# Side chain by side chain: a minibinder for the DnaJ J domain

A phenylalanine sits on a helix of the J domain of *Thermotoga* sp. chaperone protein DnaJ, its aromatic ring flanked by charged and polar neighbours. The surface around it is the target of an 81-residue helical minibinder. All structures and outcomes here come from computational predictions of the interface, not from measurements.

Target sequence: DYYEILGVPRDATQEEIKRAYKRLVKEWHPDRHPENRKEAEQRFKEIQEAYEVLSDPQKRAMYDRFG

Starting binder: SFAEHVEALKVEARALLRQVKRAIKEAPVSEEERAEFKADRAAYKRFVDGVGAGSLDEQENLLTAYISLSKFSIDALEAAQ

Predicted starting complex, target first:
Amino acid sequence: DYYEILGVPRDATQEEIKRAYKRLVKEWHPDRHPENRKEAEQRFKEIQEAYEVLSDPQKRAMYDRFG
Amino acid sequence: SFAEHVEALKVEARALLRQVKRAIKEAPVSEEERAEFKADRAAYKRFVDGVGAGSLDEQENLLTAYISLSKFSIDALEAAQ
Repeated sequence: DYYEILGVPRDATQEEIKRAYKRLVKEWHPDRHPENRKEAEQRFKEIQEAYEVLSDPQKRAMYDRFG
Repeated sequence: SFAEHVEALKVEARALLRQVKRAIKEAPVSEEERAEFKADRAAYKRFVDGVGAGSLDEQENLLTAYISLSKFSIDALEAAQ
């Protein structure tokens, strides 16, 4: 679930989504996790995917409907 | 090709970092706010400059993120105008 990936509620505003994304990108940069770099890369990719969908109102509406 | 796409992202990321630098100088923000934007830009630049260490897929993911973060800074600084 993209909302769970970003750690925001389903009714999050676009500003809350942007803020969560900024925090998570900084947290999960692969260089910050040298012991678990591959896991951090996977997490980072999931964060990117979630943001691509939830940051676009049209993509978000489609996701909310068809999921 | 995907390699050409990643190279284009590097060019875009570097151009946005230059735009952020200019916007920081021009925006009517407090000295505290300016320092925060400068610190963010410095971090983004360090990561963009170092992005070539991983696979092309990883490079694309990182560059896309820092392009977005740079645009967030530009949008905020332009709104202060």

That phenylalanine is the target's F44, and the starting binder meets it with L62 and A65 of helix 3. Further along this helix, Y66, L69 and F72 also rest against the target, while the binder's D40, D57 and E58 form salt bridges. Each design modifies the best design so far, and an edit is carried forward only if it improves predicted binding.

## Around the target's F44 and H29

In the L62→T variant, predicted binding is weaker than in the starting design. Leucine lies against the target's F44, whereas threonine leaves the binder without a reliable placement. A shorter, more polar side chain probably covers the ring poorly, and L62 stays.

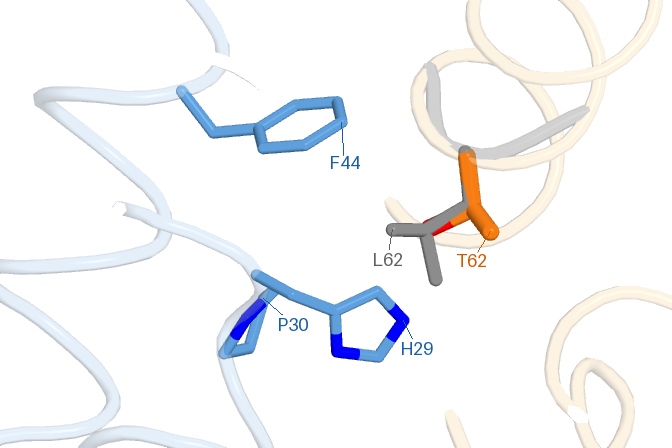
L62→T laid onto the earlier pose, with the old side chain gray, the new one orange and target residues H29, P30 and F44 blue. Only one of the repeated predictions is pictured each time, with dashes for its possible hydrogen bonds; some don't hold up in repeat predictions, and the text doesn't count them.

Against the starting design, N61→V likely loses on binding. Asparagine only grazes the target's F44, K45 and Q48, yet with valine no dependable complex emerges. Such light contacts do not explain the loss.

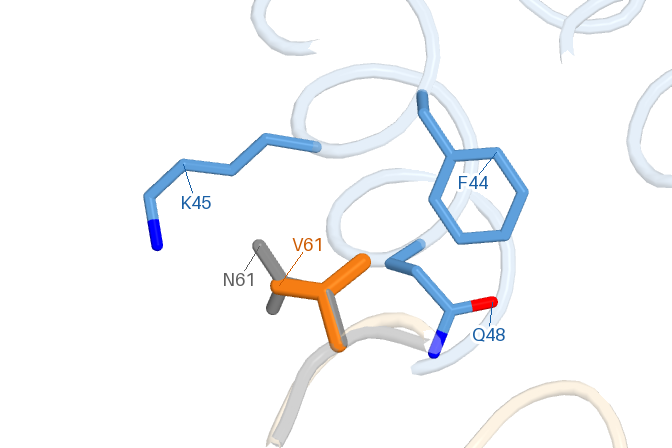
N61→V laid onto the earlier pose, beside target residues F44, K45 and Q48.

Judged against the starting design, F47→A diminishes predicted binding. This helix 2 phenylalanine leans on H29 in the target's loop, and without its ring the binder's position becomes uncertain. At this stage, the binder may need that support.

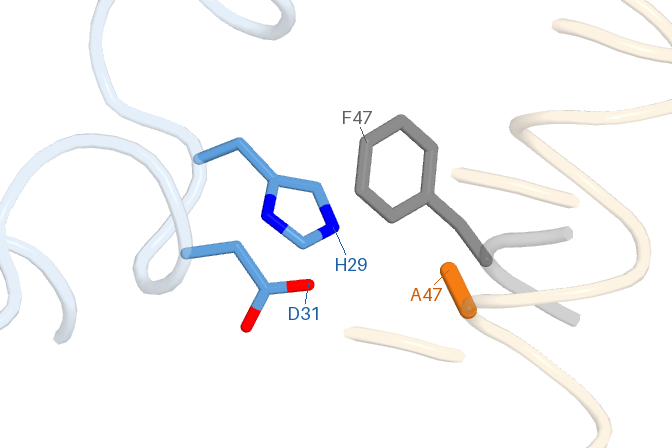
F47→A with target residues H29 and D31.

In the T64→Y variant, the modelled association is weaker than in the starting design. Threonine just brushes the target's Y21 and Q48, and tyrosine yields no convincing arrangement. A lightly engaged position may still lack room for a large ring.

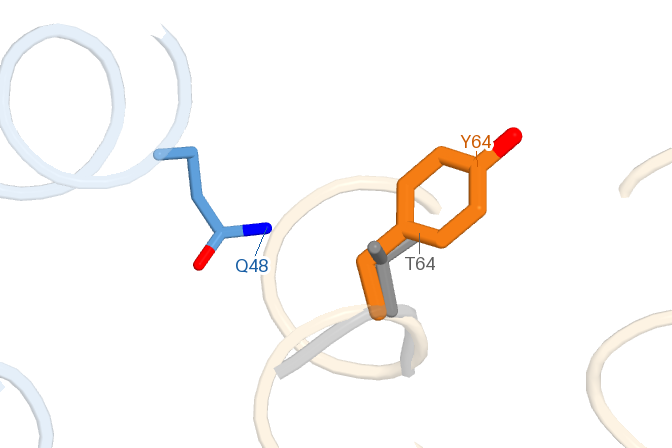
T64→Y laid onto the earlier pose, near the target's Q48.

## Beside the target's Y21 and K22

Against the starting design, L69→F likely loses on binding. Leucine rests on the target's K22, whose long hydrocarbon stem can serve as a nonpolar surface. With phenylalanine the binder finds no clear seat, perhaps because the broad, rigid ring fits this spot less well.

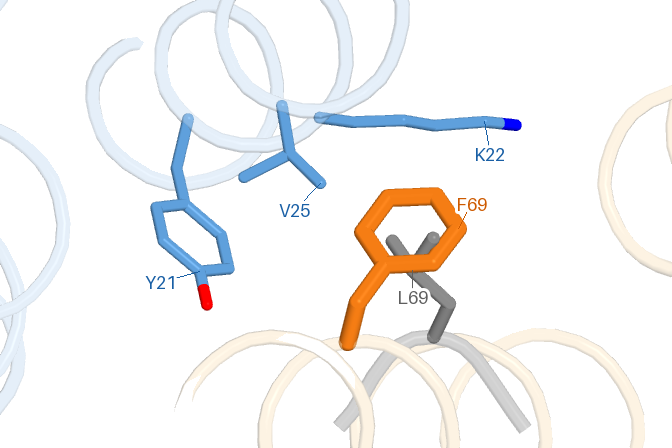
L69→F with target residues Y21, K22 and V25.

Judged against the starting design, S68→T improves predicted binding. Serine hardly reaches the target's Y21, but threonine settles against both Y21 and Y51, and the binder's N61 gains packing against the target's K45. Threonine keeps the hydroxyl and adds a methyl group, which plausibly fills a small gap beside the tyrosine rings. This becomes the best design so far.

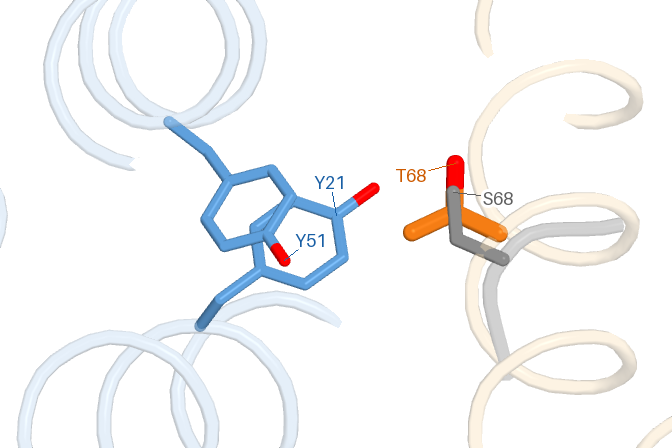
S68→T with target residues Y21 and Y51.

## Along the binder's helix 3

In the N61→W variant, binding is predicted to be about as strong as in the best design so far. Asparagine here contacts the target's F44 and K45 and makes a backbone hydrogen bond with Q48. Tryptophan adds contact with the target's P30 and E41 but gives up that hydrogen bond, and the binder's E58 stops packing against E41. Gains and losses may cancel, and N61 stays.

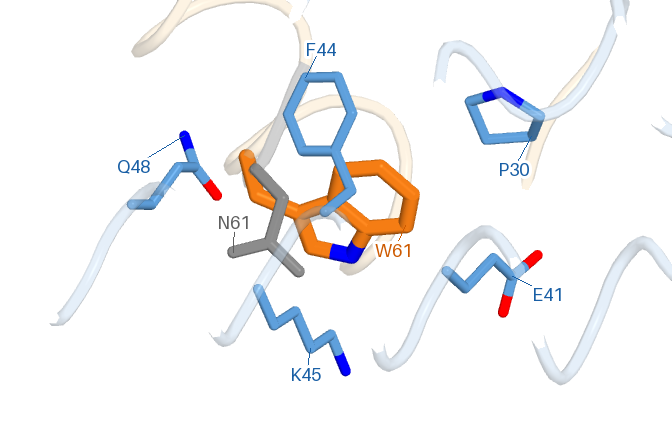
N61→W with target residues P30, E41, F44, K45 and Q48.

Against the best design so far, L62→A likely loses on binding. Leucine now touches the target's H29, P30 and F44, while alanine holds no lasting contact, and the salt bridge from binder E58 to target R37 disappears. Together with the threonine result, this suggests that position 62 needs nonpolar reach.

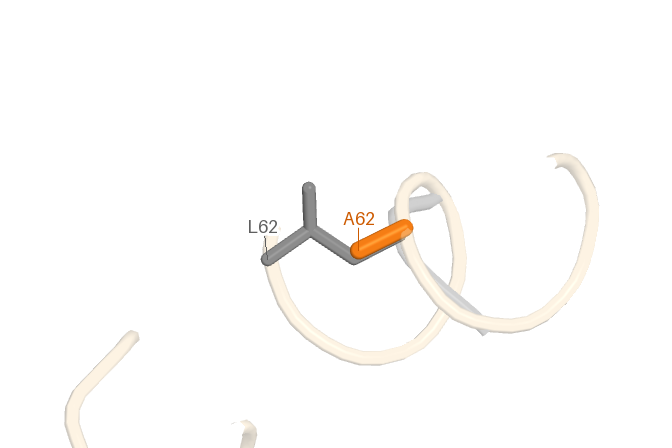
L62→A with the old binder laid onto the new pose and no target residue close enough to draw.

Judged against the best design so far, F72→Y diminishes expected binding. Phenylalanine nestles among the target's K18, Y21 and Y51, but the tyrosine variant cannot be placed reliably. The only addition is a hydroxyl, which may crowd the site or become buried without a hydrogen-bond partner.

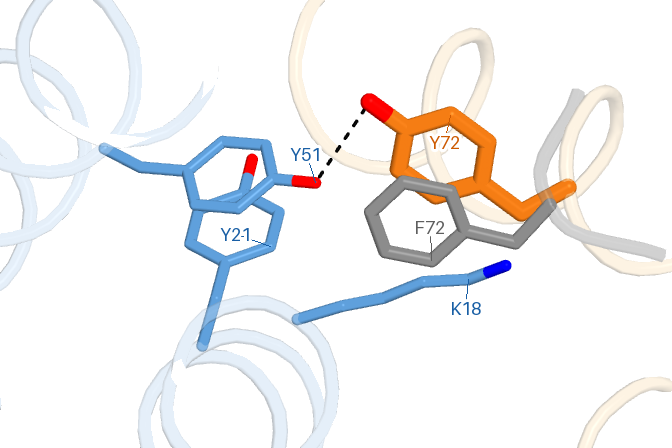
F72→Y with target residues K18, Y21 and Y51.

In the E58→M variant, predicted binding is far stronger than in the best design so far. Glutamate forms a salt bridge with the target's R37, but also presses against the negatively charged E41. Methionine lies against E41 and F44, while the binder's N61 loses its packing with the target's K45. Removing the repulsion and adding nonpolar contact probably outweigh the lost salt bridge, so judge a charge by all of its neighbours. M58 is carried forward alongside T68.

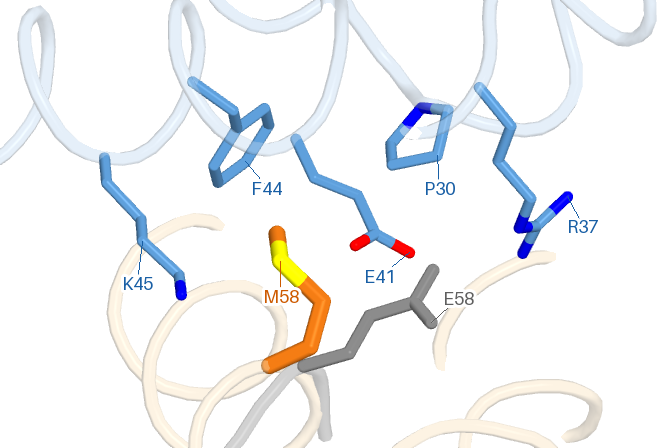
E58→M with target residues P30, R37, E41, F44 and K45.

Against the best design so far, A65→M likely loses on binding. Both side chains touch the target's V25 and F44, so the differences lie elsewhere. The binder's F72 gains contact with target K22, but D40 loses its salt bridge to that lysine and L69 its packing there. Binder Y66 also parts from target H29. The extra bulk seems to shift the binder, and A65 stays.

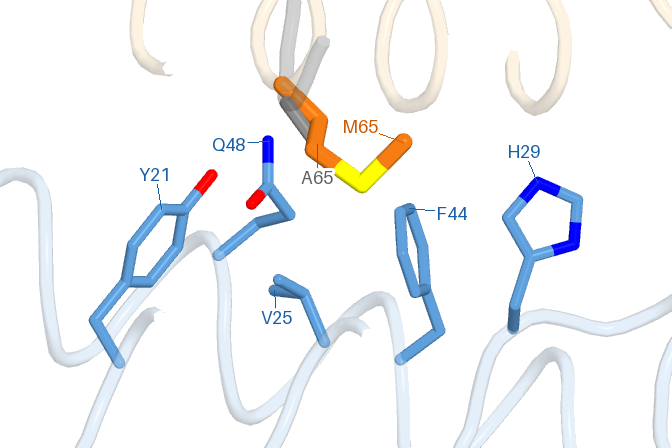
A65→M with target residues Y21, V25, H29, F44 and Q48.

Judged against the best design so far, M58→F greatly diminishes predicted binding. Methionine fits against the target's E41 and F44, whereas phenylalanine gives no trustworthy complex. Being nonpolar is apparently not enough: a flexible chain may follow this surface where a flat ring cannot.

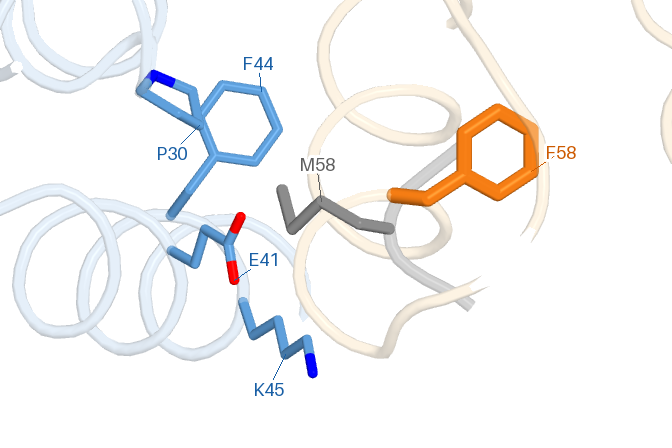
M58→F laid onto the earlier pose, beside target residues P30, E41, F44 and K45.

## Facing the target's loop

In the G54→Y variant, computed binding is stronger than in the best design so far. Glycine, in a binder loop, has no consistent contact with the target. Tyrosine reaches the target's P30 and R37 and hydrogen-bonds to both the backbone and the side chain of D31. A ring tipped with a hydroxyl seems well matched to this partly polar patch. Y54 is carried forward.

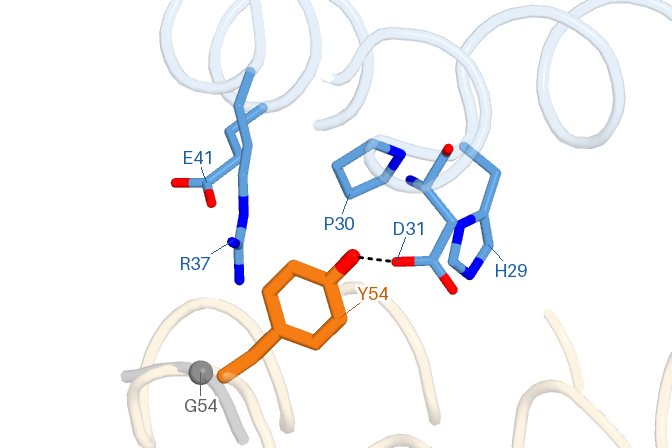
G54→Y with target residues H29, P30, D31, R37 and E41.

Against the best design so far, F47→A likely wins on binding. Alanine only skims the target's H29, where phenylalanine lay against it, and binder L62 loses contact with target P30, so the contacts do not explain the gain. The same edit was unfavorable in the starting design. One possibility is that Y54 now supports this region and makes the ring dispensable, although T68 and M58 have also arrived since then. A47 is kept.

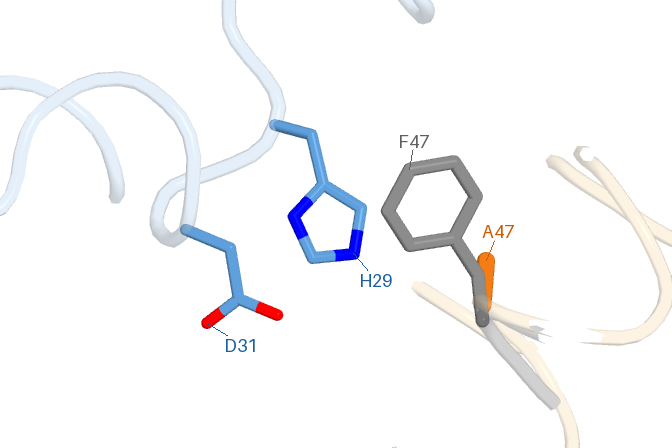
F47→A beside the target's H29 and D31.

## Polar side chains around the interface

Judged against the best design so far, D40→A sharply diminishes expected binding. This helix 2 aspartate forms salt bridges with the target's K22 and K26, and with alanine the binder has no well-defined position. The negative charge probably anchors helix 2 to these lysines, and D40 stays.

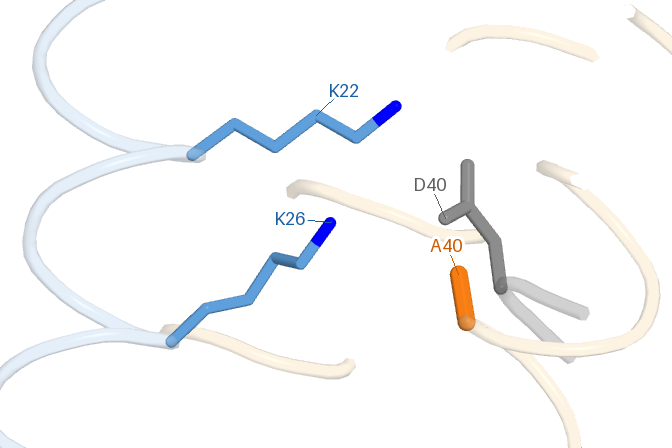
D40→A laid onto the earlier pose, beside target residues K22 and K26.

In the N61→V variant, modelled binding is about as strong as in the best design so far. Valine keeps asparagine's contacts with the target's F44 and K45 and adds Q48, while the binder's T64 loses its own contact with Q48. The edit is not kept. It was harmful in the starting design, which suggests that the surrounding interface has become more tolerant.

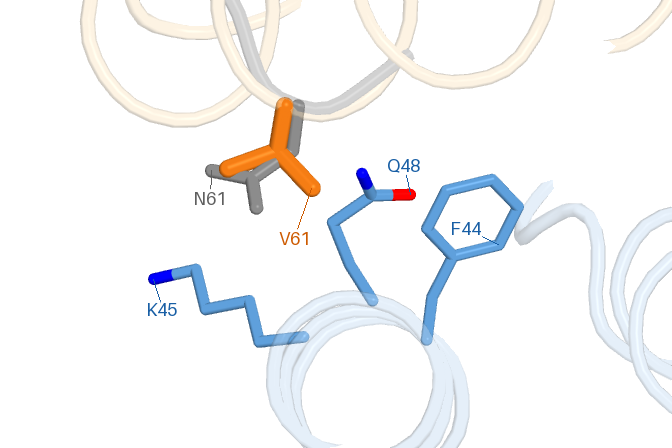
N61→V with target residues F44, K45 and Q48.

Against the best design so far, Y54→N likely loses on binding by a wide margin. Tyrosine now lies against the target's H29 and P30 and retains its hydrogen bonds to D31. Asparagine can also form hydrogen bonds, but it leaves the binding arrangement unresolved. Like glycine, it presumably lacks the length and ring surface to engage this patch.

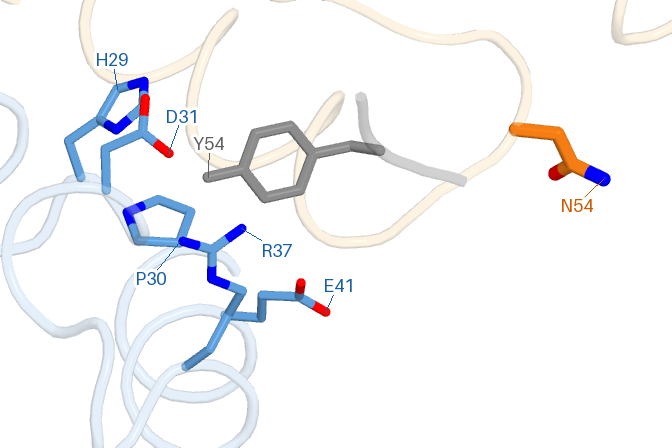
Y54→N laid onto the earlier pose, beside target residues H29, P30, D31, R37 and E41.

## The whole interface

The best design overall combines F47→A, G54→Y, E58→M and S68→T. It is predicted to bind far better than the starting design, and its modelled interface is well defined.

Final binder: SFAEHVEALKVEARALLRQVKRAIKEAPVSEEERAEFKADRAAYKRAVDGVGAYSLDMQENLLTAYITLSKFSIDALEAAQ

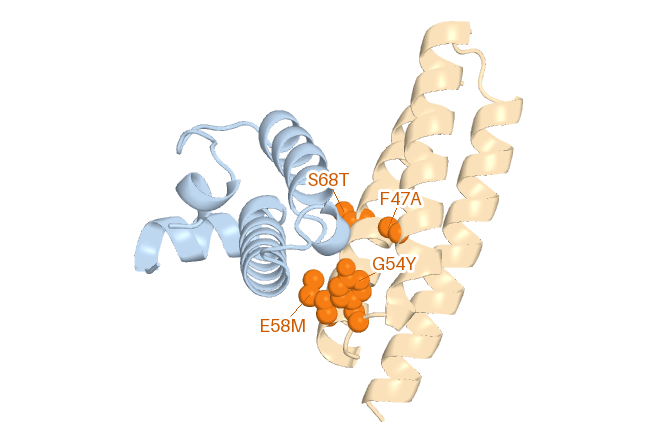
The final complex, with the target pale blue, the binder pale orange and side chains that differ from the start as orange spheres.

The predictions favor a closely fitted, mostly nonpolar face on the binder's helix 3. Around the target's F44, that means a flexible, uncharged methionine at 58, leucine at 62 and a small alanine at 65. Toward the target's Y21 and Y51, it means threonine at 68, leucine at 69 and phenylalanine at 72. Beyond this helix, they favor aspartate at 40 to pair with the target's K22 and K26, and tyrosine at 54 to engage its H29, P30 and D31. The binder's D57 and Y66 also contact the target, but no edit tests them.

The predictions disfavor extra bulk at binder positions 64, 65 and 69, glutamate or phenylalanine at 58, a ring hydroxyl at 72, short side chains at 54 and 62, and removal of the charge at 40. Positions 47 and 61 depend on their surroundings: with the other edits in place, alanine is preferred to phenylalanine at 47, and asparagine and valine serve about equally at 61.